Student: The target is the phosphopantetheine-binding protein of Streptomyces aureocirculatus: GAARAYVPPSTPQEQQLCDLVAQVLKVERVGMSDDFFDLGGDSLLATRLASRIGKTLGAGVPIRAVFEADDIAALARTVRNASSTRRPKLRRISRSAPTG

The starting antibody Fv, numbered sequentially along each chain, is: VH: QVQLQQSDAELVKPGASVKISCKASGYTFTKKRIHWAKQKPEQGLEWIGYIHPKNGDTKYNEKFKGKATLTADKSSSTAYMQLNSLTSEDSAVYFCKRGPISHWGQGTTLTVSS VL: DIQMTQSPASLSVSVGETVTITCRASENIDADLAWYQQKQGKSPQLLVYALSVLDDGVPSRFSGSGSGTQYSLKINSLQSEDFGSYYCQHDDGKLSTFGGGTRLEIK

Tutor: Every structure and binding effect here is inferred by computation, not observed.

Student: The first candidate has VH P to F at position 100, VH H to K at position 103 and VL V to W at position 53. Does that leave binding intact?

Tutor: No, it is predicted to impair binding. VH P100 rests on target F37 and F67, while VH H103 and VL V53 only graze the target. The larger replacements may crowd the interface, but no reliable pose emerges to confirm that. The starting design remains the template.

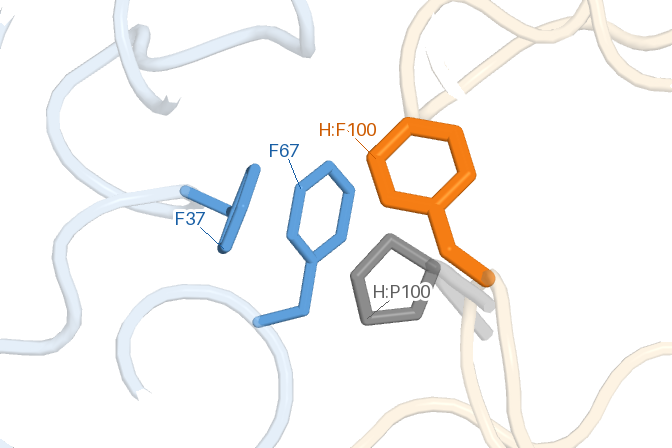
VH P to F at position 100, overlaid on the earlier pose by target F37 and F67, with the old side chain gray, the new orange and target residues blue. Throughout, dashed lines are the polar contacts of just the one model drawn; the description keeps to bonds found in a majority of the models.

Student: Do VH P to R at position 100 and VL Y to F at position 49 hurt binding?

Tutor: No, they are predicted to help, and this becomes the template. VL F49 gives up tyrosine's hydrogen bond to the target R64 backbone but still lies against I63, R64 and F67. VH R100 packs against target F37, though no longer F67. VH T28 and H52 lose hydrogen bonds, so the contacts do not readily explain the gain.

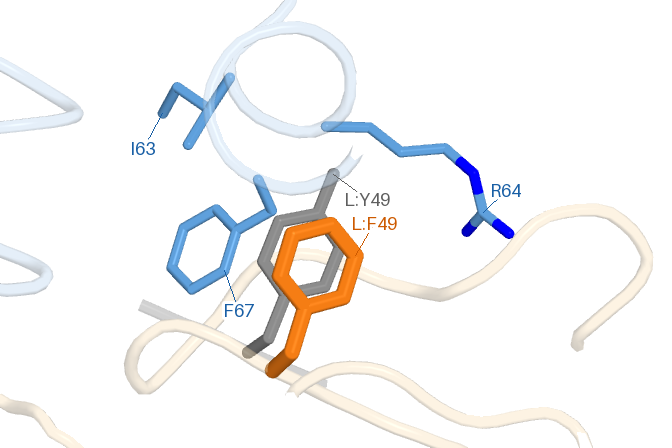
VL Y to F at position 49, with target I63, R64 and F67.

Student: With VL A to G at position 31 and D to Y at position 32, would it bind less well than the template?

Tutor: Yes, far less well by prediction, with no dependable pose. VL A31 touches target L44, and both original residues hydrogen-bond to target S43. Glycine may loosen this CDR-L1 segment, or tyrosine may not fit.

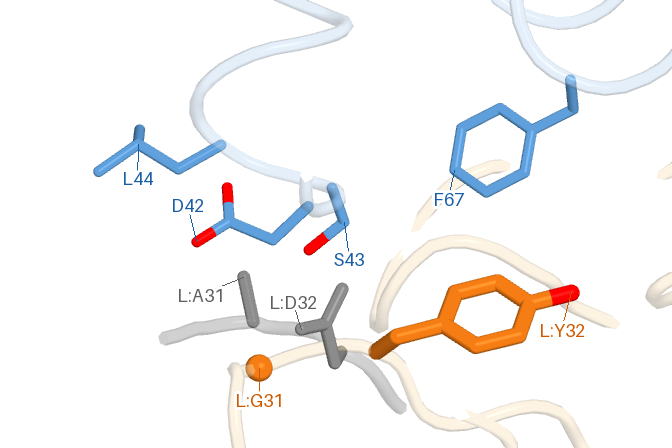
VL A to G at position 31 and D to Y at position 32, with target D42, S43, L44 and F67.

Student: Are VH H to Y at position 52, VL A to L at position 31 and VL S to G at position 96 deleterious?

Tutor: No, the set is computed to be advantageous and carries forward. VH H52 only brushes target R4, whereas tyrosine hydrogen-bonds to target D71. VL L31 keeps its backbone bond and extends its packing from target L44 to S43. VL position 96 makes no lasting contact either way. Either new contact could contribute.

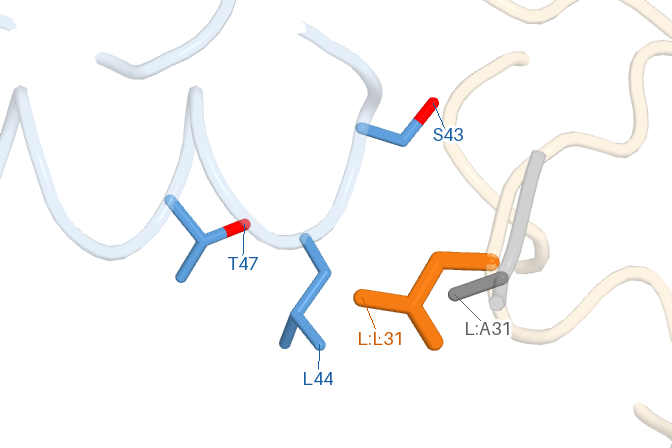
VL A to L at position 31, with target S43, L44 and T47.

Student: Would VH K to R at position 54, VL D to Y at position 91 and VL K to F at position 94 be a step backward?

Tutor: No, a predicted step forward, giving a new template. VH R54 keeps the salt bridge to target D71 and also reaches the S33 backbone. VL D91 hardly meets target S43, but tyrosine hydrogen-bonds to it and packs against F67, plausibly suiting a spot both polar and aromatic. VL position 94 stays peripheral, and VH R33 gains a salt bridge to target D70.

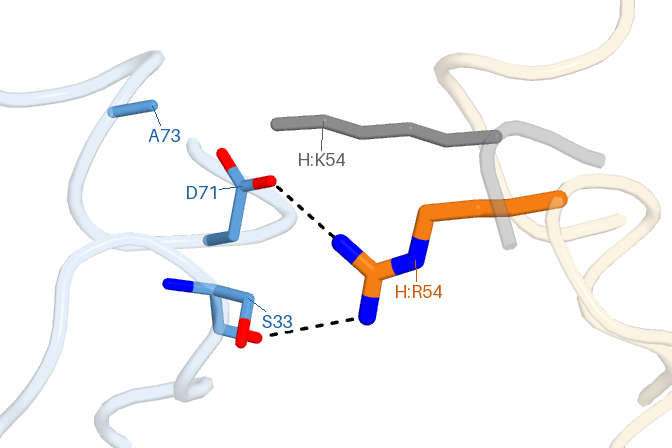
VH K to R at position 54, with target S33, D71 and A73.

Student: Estimate whether VH G to D at position 99 with VL F to H at position 94 improves, impairs or maintains binding.

Tutor: It likely impairs it severely. VL H94 adds a hydrogen bond to target D38, but the pose shifts and VH K32 loses its links to target E68 and D70. VH G99 sits near that D70, so an aspartate there may be repelled; it makes no stable contact.

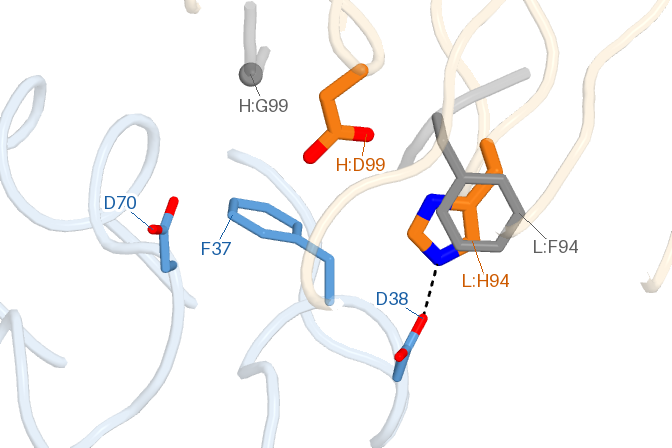
VH G to D at position 99 and VL F to H at position 94, with target F37, D38 and D70.

Student: Do VH R to K at position 54, VL F to V at position 49 and VL F to H at position 94 leave binding intact?

Tutor: No, predicted binding falls sharply. VH K54 still pairs with target D71, and VL H94 hydrogen-bonds to target D35 and D38. However, VL V49 reaches only target F67, abandoning I63 and R64. That lost packing is a plausible cause, though this histidine appears in both of the last two setbacks.

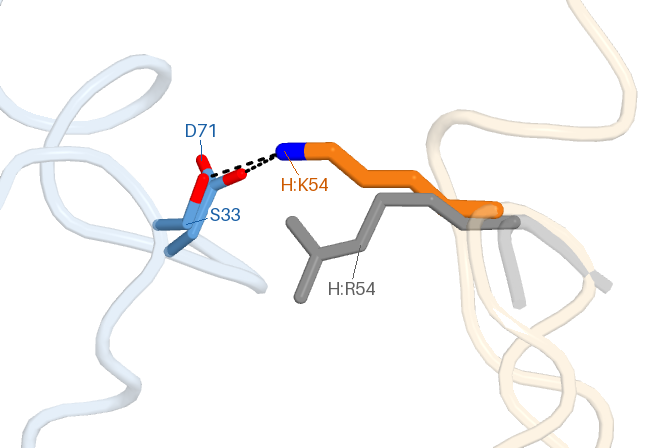
VH R to K at position 54, with target S33 and D71.

Student: Do VH S to D at position 102 and VL D to S at position 92 hurt?

Tutor: No, modelled binding is essentially unchanged, and the template stays. Neither original residue holds a contact. VH D102 gains a salt bridge to target R64 but also approaches target E68, so attraction and repulsion may cancel as the pose shifts. VL S92 remains unengaged.

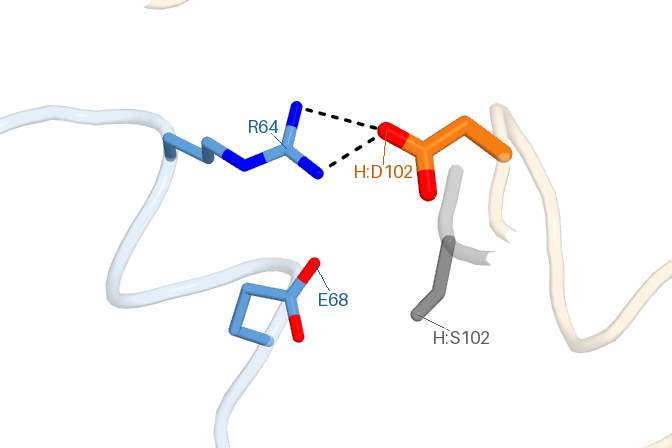
VH S to D at position 102, with the old binder overlaid on the new pose, beside target R64 and E68.

Student: Would VH Y to R at position 52 with VL D to E at position 32 bind less well?

Tutor: Yes, much less well, the predictions say. VH Y52 only skims target D70 and D71 in this template; arginine bonds to the D70 backbone but nears the positive target R4. VL E32 keeps its bonds to target S43 while pressing against the negative D42. Either repulsion could matter, and VH K32 also loses its salt bridge to target D70.

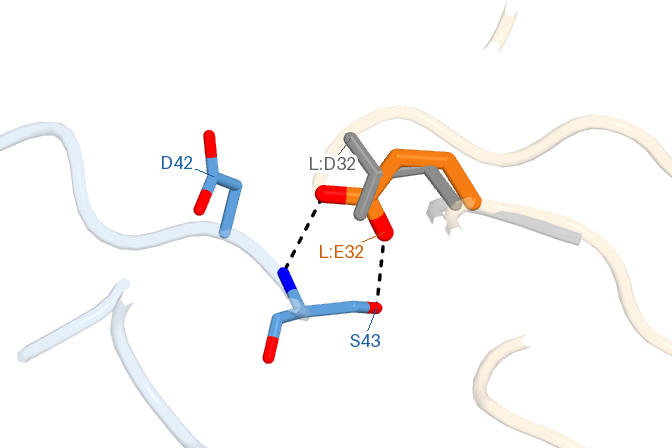
VL D to E at position 32, with target D42 and S43.

Student: Are VH K to D at position 31 and VL L to F at position 31 deleterious?

Tutor: No, they are predicted to be neutral and are not kept. VH D31 turns repulsion from target R77 into a salt bridge. VL F31 retains the backbone bond and target L44 contact but stops packing on S43. Losses elsewhere, including the bridge from VH K32 to target D70, may offset the better charge match.

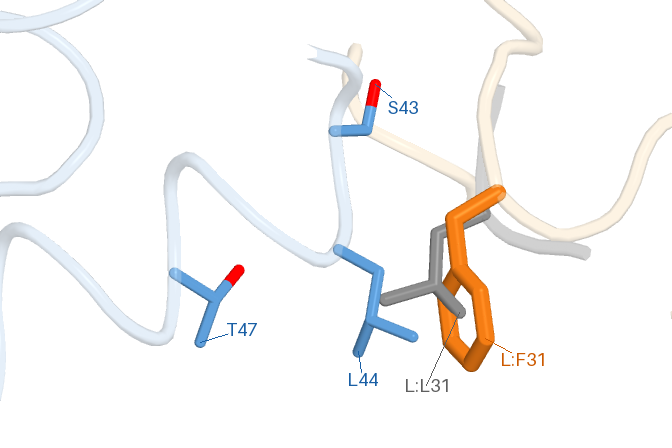
VL L to F at position 31, with target S43, L44 and T47.

Student: Would VH G to A at position 99, VL F to L at position 49 and VL A to L at position 50 be a step backward?

Tutor: Yes, a large one by prediction, leaving no trustworthy pose. VL F49 and A50 both touch target F67, and VH G99 lies near target D70. Losing the ring, or adding bulk at either small residue, may spoil a close fit.

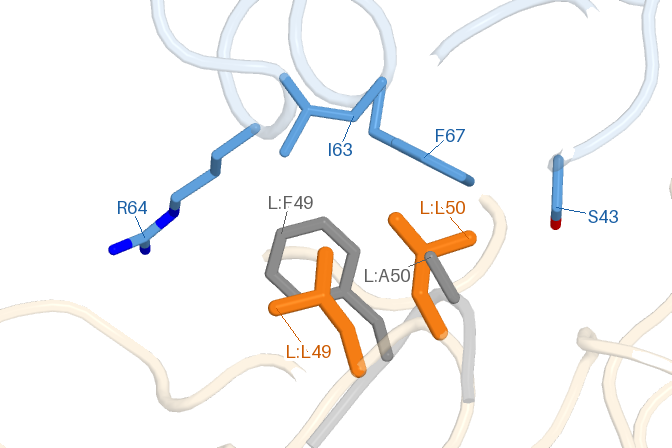
VL F to L at position 49 and A to L at position 50, with target S43, I63, R64 and F67.

Student: What is your estimate for VH R to Q at position 54, R to K at position 100 and I to Y at position 101?

Tutor: They likely impair binding greatly, and the pose is unresolved. In the template, VH R100 pairs with target D35, packs against F37 and bonds to the F67 and A69 backbones, a network lysine may struggle to copy. VH I101 nestles against target R64, F67 and E68, where tyrosine may be too bulky. Glutamine also lacks the charge VH R54 offers target D71.

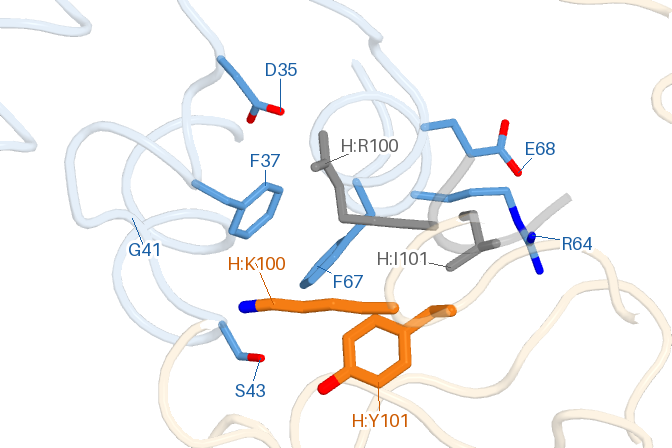
VH R to K at position 100 and I to Y at position 101, with target D35, F37, R64, F67 and E68.

Student: Do VL L to P at position 31 and D to G at position 55 leave binding intact?

Tutor: No, they are expected to impair it badly, and no convincing pose is found. Proline lacks a backbone NH, which could break the bond from VL L31 to target S43. Glycine cannot replace the salt bridge from VL D55 to target R64.

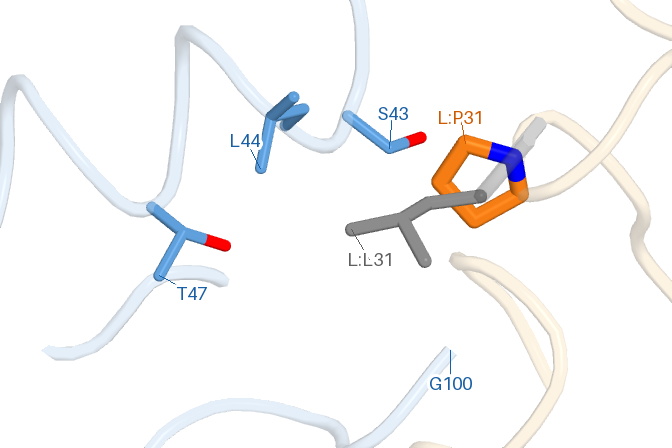
VL L to P at position 31, with target S43, L44 and T47.

Student: Do VH N to D at position 55 and VL D to G at position 30 hurt?

Tutor: No, they are predicted to help, and this becomes the template. Neither original residue has a persistent contact, nor does VL G30. VH D55 just brushes target R4, and VH Y52 regains its hydrogen bond to target D71. Better charge matching is possible, but the contacts explain little.

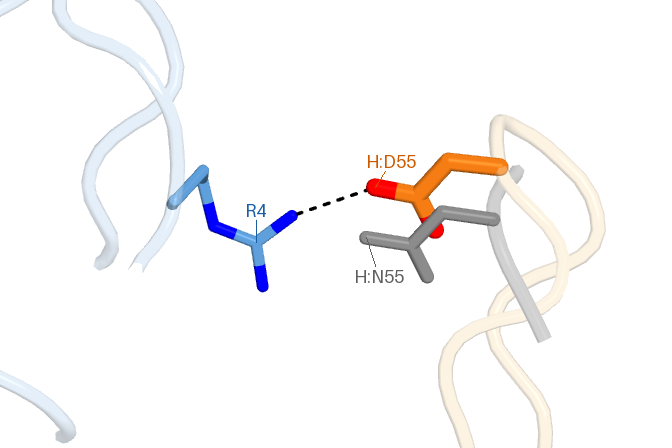
VH N to D at position 55, with target R4.

Student: Would VH Y to R at position 52, D to Y at position 55 and R to Y at position 100 bind less well?

Tutor: Yes, far less well in the model. VH R52 trades the target D71 bond for backbone bonds to S33 and D70, while VH Y55 packs against target R4, S33 and D71. But VH Y100 only packs on target F67, forfeiting arginine's network, and VH R33 and R54 lose salt bridges to target D38 and D71. Those losses probably outweigh the additions.

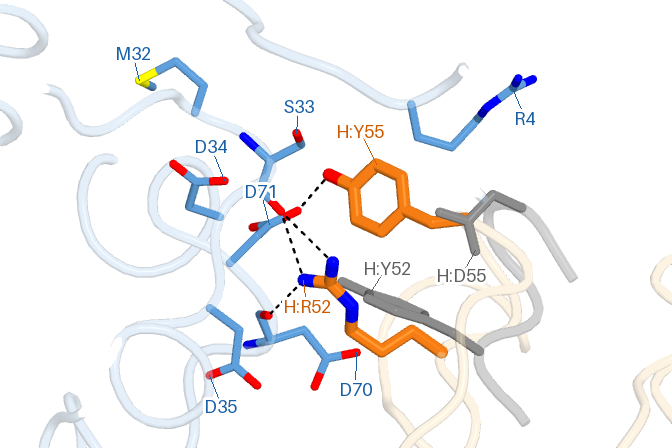
VH Y to R at position 52 and D to Y at position 55, with target R4, S33, D70 and D71.

Student: Which design comes out best?

Tutor: The template that introduced VH D55 and VL G30, predicted to bind far better than the start, with a confidently modelled interface: VH: QVQLQQSDAELVKPGASVKISCKASGYTFTKKRIHWAKQKPEQGLEWIGYIYPRDGDTKYNEKFKGKATLTADKSSSTAYMQLNSLTSEDSAVYFCKRGRISHWGQGTTLTVSS VL: DIQMTQSPASLSVSVGETVTITCRASENIGLDLAWYQQKQGKSPQLLVFALSVLDDGVPSRFSGSGSGTQYSLKINSLQSEDFGSYYCQHYDGFLGTFGGGTRLEIK

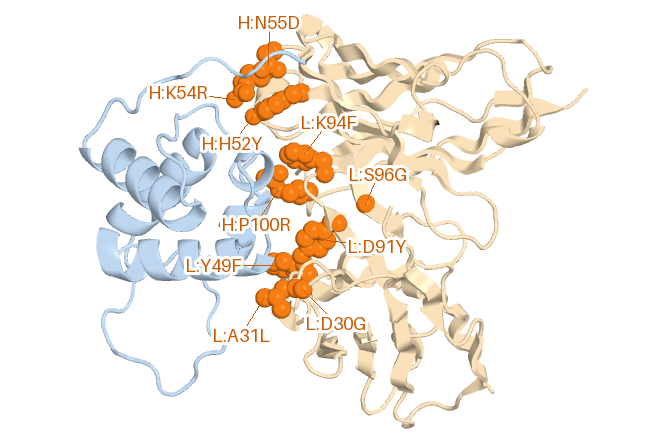
The final complex, with the target pale blue, the binder pale orange and side chains that differ from the start as orange spheres.

Student: What does this target want from a binder?

Tutor: The predictions favor positive VH side chains, K32, R33, R54 and R100, facing target D35, D38, D70 and D71, with VH Y52 hydrogen-bonding to D71. Acidic residues suit the target's arginines: VH D57 for R4, and VL D55 and D56 for R64.

Around target I63, R64 and F67, they favor close packing from aromatic VL F49 and Y91, small VL A50 and aliphatic VH I101. Target S43 and L44 suit a hydrophobic residue with an ordinary backbone at VL position 31, beside the short, hydrogen-bonding VL D32.

They disfavor candidates that lose the ring at VL position 49, replace VH G99 or R100, enlarge VL D32, or put arginine at VH position 52, histidine at VL position 94, or glycine or proline at VL position 31. Since mutations always come in groups, each of these preferences is an inference.